Client: The target is an MPN domain-containing protein from Pseudomonadota.

Target sequence: MNKSTRAAIERHALAEYPRECCGLVIREGRKEVYVPCRNTASTPSEHFRLAPEDFAAVEDLGQVLAVVHSHPDHPAAPSEADRVSCEASGLPWHILEVRKGDDEQVRPGDLVSFTPEGYQAH

Starting binder: RRRSRRERLRAIVVPDRLPREITVHIYIYLPPGGRIIARIVLTAKGPREIREMLAKVREIREWAAAQ

Structure prediction before any mutation:
Amino acid sequence: MNKSTRAAIERHALAEYPRECCGLVIREGRKEVYVPCRNTASTPSEHFRLAPEDFAAVEDLGQVLAVVHSHPDHPAAPSEADRVSCEASGLPWHILEVRKGDDEQVRPGDLVSFTPEGYQAH
Amino acid sequence: RRRSRRERLRAIVVPDRLPREITVHIYIYLPPGGRIIARIVLTAKGPREIREMLAKVREIREWAAAQ
């Protein structure tokens, strides 16, 4: 992941806080680009559901390289649901922590990356 | 290199996260333009059902890619 992609992810996650952001990293020509997508989950502060129309439209722009979402105010470590969904998608995933500090400022934290590796229970 | 004269089907897996069980939405669409023509919803609870669900998702994605 290049620096401009990381910066775009951070910018989107900060803008959506306290909602989970989501989006896609694509290869458009020779460039790696992050494309923000809509989170259509009914409880977007705790869950994300990437709009399928956004996924389809982004796939017309370039090859999808990864799925991205954020964890507002909790660690970037993937849950079991995240790992299963990653396996189902067949794509690498990135999770960015964003956290509100004691000074009330929201800042990006850790970014965790993982891939489909075959589902294993615990 | 030649492909079908009609647009090939795509299957996308839209990630979703629910508290008590794992749900996966598979959208089948026609590129370009991203018209969604079908939605398949699969749910799973526990390791055995999750493995079965993932196998089904793979089959659906392979089927769509072959059209």

Consultant: All structures and binding effects here come from scored predictions of the complex, not from measurements.

Client: The first mutant has P47E and V57I in the binder's helix, where Pro47 touches target Ala121 and Val57 touches target Ala88. What happens?

Consultant: Predicted affinity holds about level, so the starting binder remains the reference. Both new side chains keep the same partners.

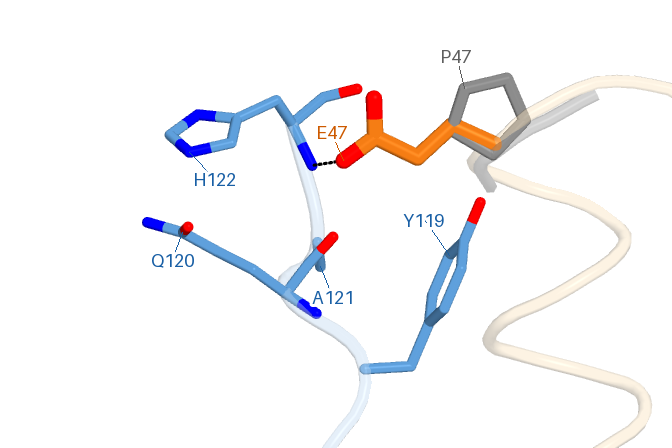
P47E near target Tyr119 to His122, with the old side chain gray, the new one orange and target residues blue. Throughout, dashed lines are the polar contacts of just the one model drawn; only those that persist from model to model count as bonds in the text.

Client: What about V14I? This first-strand valine rests against target Leu50 and Pro52.

Consultant: Predicted affinity rises, and this becomes the reference. Ile14 keeps both partners and also reaches target Arg49, so its extra carbon probably fills the site more fully.

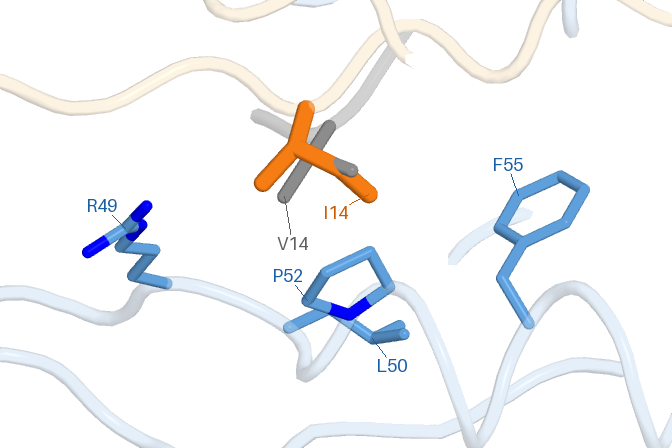
V14I beside target Arg49, Leu50, Pro52 and Phe55.

Client: And P19R, at a loop proline with no consistent target contact?

Consultant: A predicted gain, which carries forward. Arg19 has no consistent partner either, so direct contacts don't explain it.

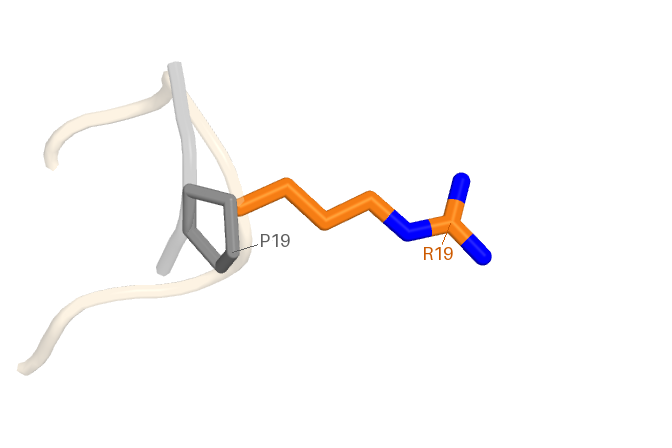
P19R, with no target residue near enough to draw.

Client: Next come D16E and R17V in the first strand. Asp16 forms a salt bridge with target Arg49, and Arg17 touches target Ala81.

Consultant: The pair is superior by the score, and both swaps stay. Glu16 keeps the bridge, while Val17 lies against target His47. The longer acid may reach more comfortably, though this mutant alone cannot divide the credit.

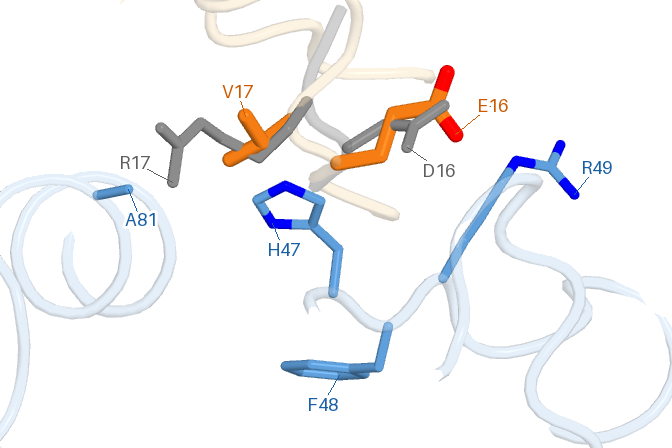
D16E and R17V with target His47, Phe48, Arg49 and Ala81.

Client: How does L54F fare? This helix leucine sits against target Val84, Glu87, Ala88 and Tyr119.

Consultant: Predicted affinity falls sharply. Phe54 keeps those partners, but binder Pro47 and Val57 lose theirs, suggesting that the ring displaces the helix in this setting.

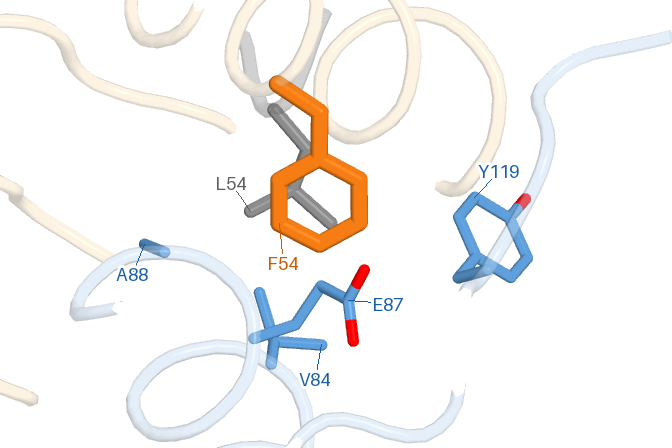
L54F among target Val84, Glu87, Ala88 and Tyr119.

Client: And H25Y, where a second-strand histidine just grazes target Arg49?

Consultant: It is inferior by the score. Tyr25 makes similarly faint contact, leaving the cause unclear.

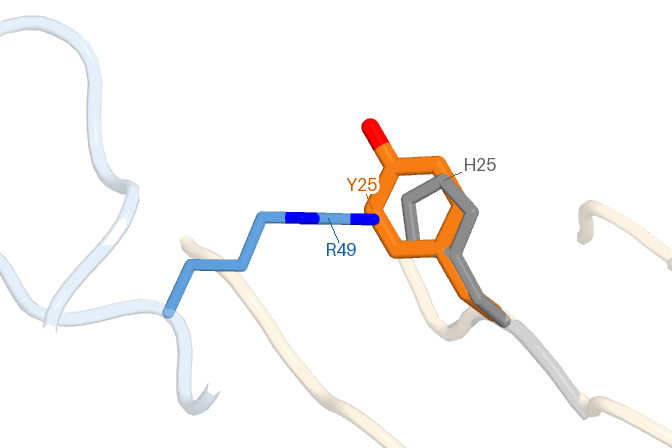
H25Y near target Arg49.

Client: What does I50Y do? The helix isoleucine touches target Val84 and Tyr119.

Consultant: Predicted affinity hardly moves, and the reference stands. Tyr50 also reaches target Glu80, without evident benefit.

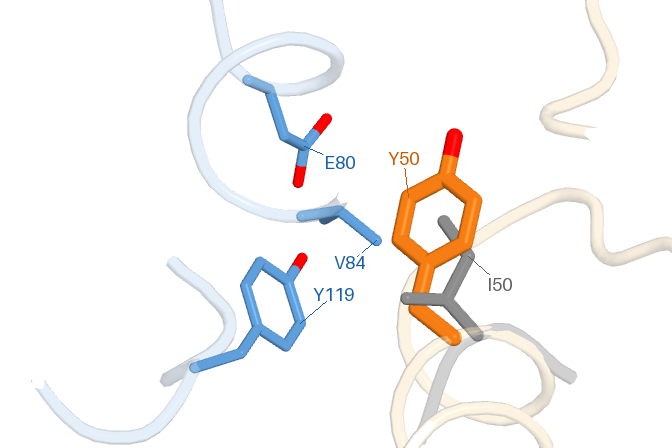
I50Y with target Glu80, Val84 and Tyr119.

Client: Then P31K, at a loop proline that brushes target Asp60?

Consultant: A large predicted loss. Lys31 touches target Glu59 and hydrogen-bonds to its backbone, but binder Ile14 leaves target Leu50 and binder Glu16 loses its salt bridge. Proline's rigidity may help position the neighboring strands.

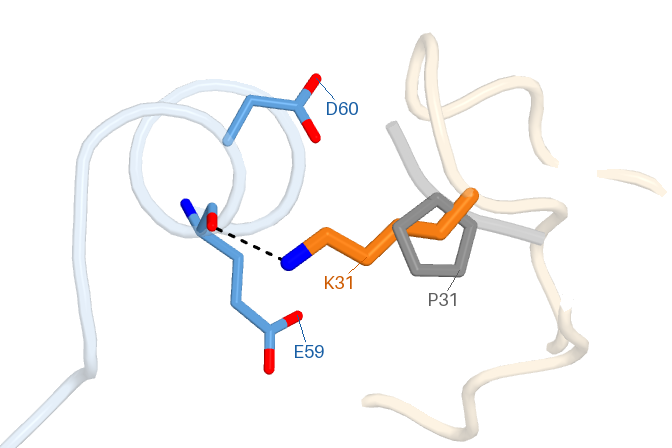
P31K beside target Glu59 and Asp60.

Client: What about E16D alone? Glu16 lies along target Arg49 and pairs with its charge.

Consultant: Predicted affinity falls. Asp16 still forms the bridge, while binder Val17 shifts from target His47 to Ala81. With charge unchanged, glutamate's extra length appears to matter.

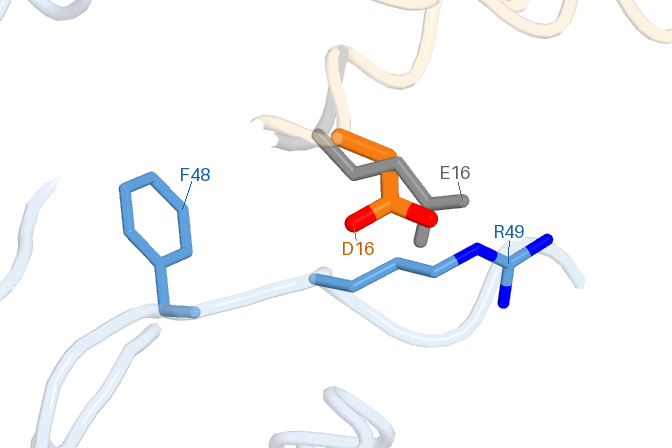
E16D near target Phe48 and Arg49.

Client: Suppose E16D comes with I12F, whose first-strand isoleucine touches target Phe55 and Ala56?

Consultant: That mutant is inferior to the reference by the score. Phe12 trades target Ala56 for Pro52, and Asp16 keeps the bridge. Since E16D loses ground alone, the ring's own effect is uncertain.

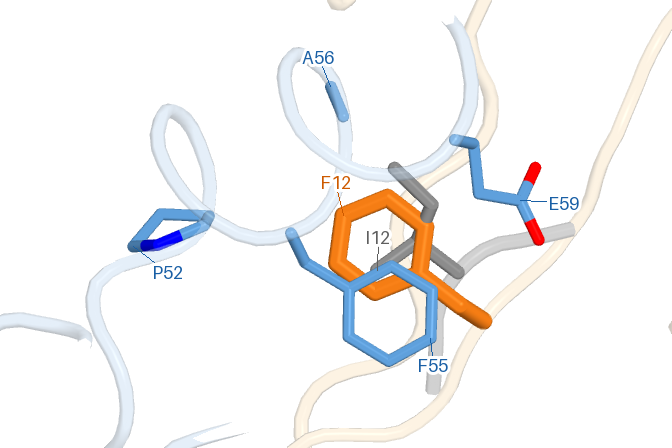
I12F with target Pro52, Phe55, Ala56 and Glu59.

Client: How about I50Y, R51A and L54F together? All three old helix residues touch target Tyr119. Ile50 also meets target Val84, and Leu54 meets target Val84, Glu87 and Ala88.

Consultant: Predicted affinity rises, and all three enter the reference. Tyr50 and Phe54 leave target Tyr119 but keep the other partners, Ala51 has no lasting contact, and binder Ile36 now meets target Pro52 and Glu53. Alone, I50Y is neutral and L54F costly, so context matters. Perhaps removing the long arginine lets the helix settle with both rings.

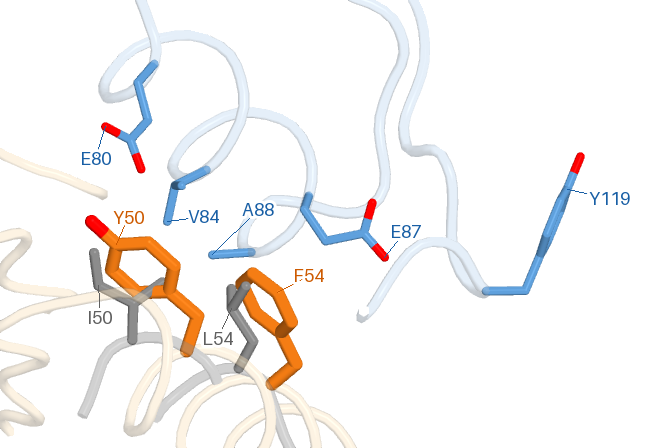
I50Y and L54F with target Glu80, Val84, Glu87, Ala88 and Tyr119.

Client: And I22L with Y29F, in the second strand? Ile22 touches target Ala81 and Val84, while Tyr29 touches target Ala56 and hydrogen-bonds to target Glu59.

Consultant: It is roughly a tie by the score, so neither stays. Leu22 keeps only target Val84, and Phe29 touches both its partners without the hydrogen bond. A new salt bridge from binder Arg20 to target Glu80 may offset the lost contacts.

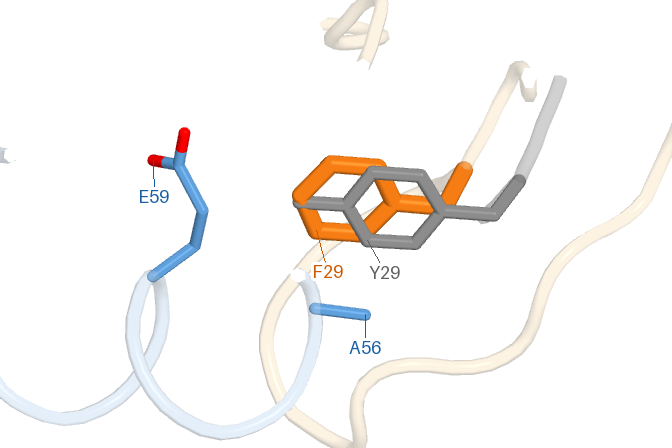
Y29F beside target Ala56 and Glu59.

Client: What of R10I, E16A and V57K? First-strand Arg10 skims target Glu59, Glu16 bridges to target Arg49, and helix Val57 grazes target Ala88.

Consultant: The predicted loss is large, and the binder cannot be placed reliably on the target. Removing the bridge may contribute, but no single swap can be blamed.

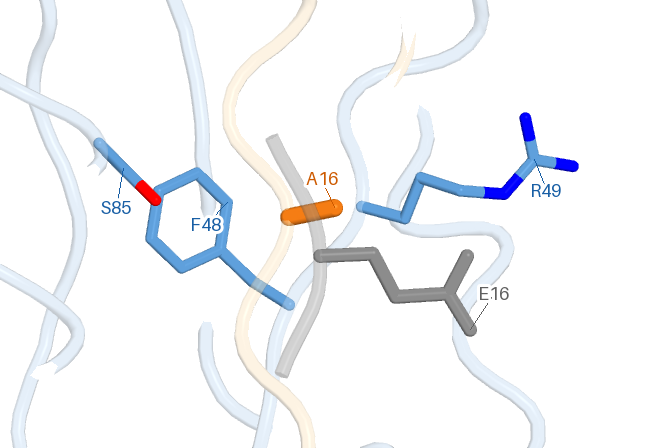
E16A with target Phe48, Arg49 and Ser85.

Client: How does H25I do, given that histidine's faint contact with target Arg49?

Consultant: Predicted affinity falls steeply. Ile25 has no regular target partner. Both replacements here lose ground, so histidine's compact polar ring may matter, though the contacts hardly explain a drop this large.

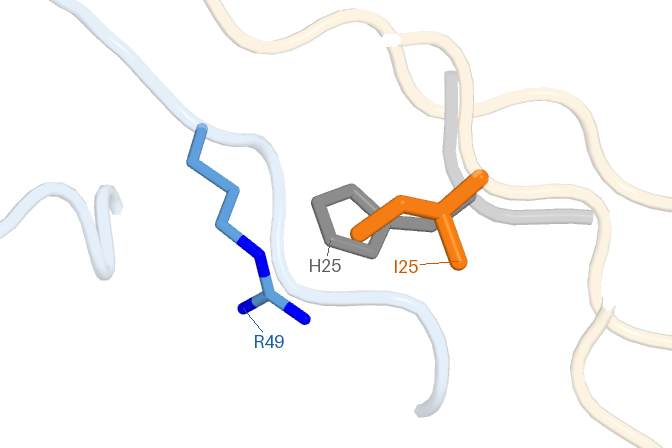
H25I near target Arg49.

Client: And L18G with P31F? First-strand Leu18 brushes target Ser42, and loop Pro31 brushes target Asp60.

Consultant: Far inferior by the score. Gly18 has no stable partner, Phe31 leans on target Glu59, binder Glu16 loses its bridge, and binder Val17 leaves target His47. Either swap could loosen the backbone.

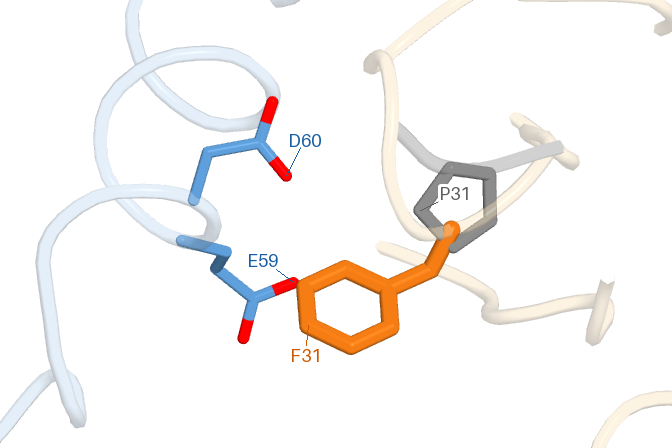
P31F beside target Glu59 and Asp60.

Client: What about Y50M, where the helix tyrosine rests on target Val84?

Consultant: A large predicted loss follows. Met50 keeps that partner, but the binder's first strand loses packing against target Arg49, Leu50 and Trp93. Flexible methionine may brace this version of the helix less well than a ring.

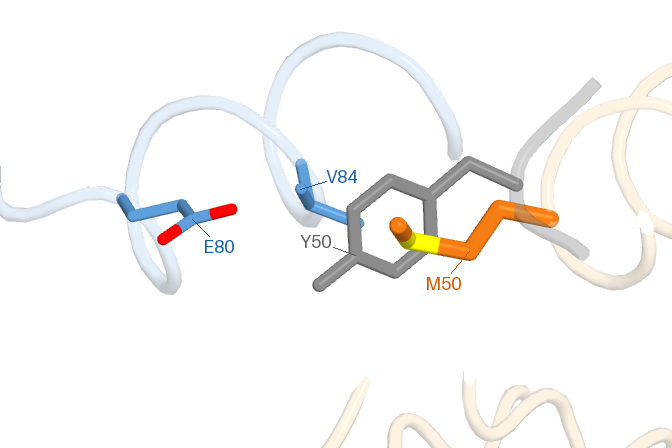
Y50M with target Glu80 and Val84.

Client: Which design comes out best overall?

Consultant: The one carrying V14I, D16E, R17V, P19R, I50Y, R51A and L54F. It is far superior to the start by the score, with a confidently predicted interface.

Its sequence: RRRSRRERLRAIVIPEVLRREITVHIYIYLPPGGRIIARIVLTAKGPREYAEMFAKVREIREWAAAQ

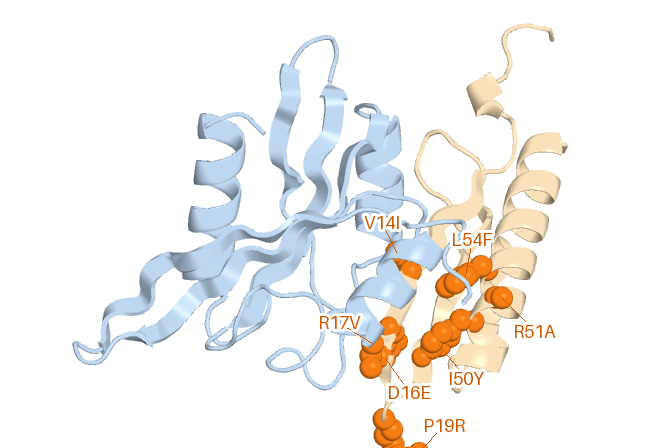
The final complex, with the target pale blue, the binder pale orange and changed side chains as orange spheres.

Client: What does this target want from a binder?

Consultant: The predictions favor a mostly nonpolar first strand: Ile12 on target Phe55 and Ala56, Val13 on target Ala88 and Ser89, Ile14 on target Leu50 and Pro52, Pro15 on target Ser85 and Trp93, and Val17 on target His47. At binder position 16, they prefer glutamate to aspartate for pairing with target Arg49.

On the second strand, Ile22 covers target Ala81 and Val84, while Tyr27 and Tyr29 hydrogen-bond to target Arg49 and Glu59 respectively, though the latter bond may be dispensable. On the helix, aromatic Tyr50 and Phe54 suit the patch around target Val84 when they come together with small Ala51.

The predictions argue against introducing Phe54 alone, shortening binder Glu16 or putting methionine at binder position 50. They also favor keeping binder His25 and Pro31, even though both make little contact with the target.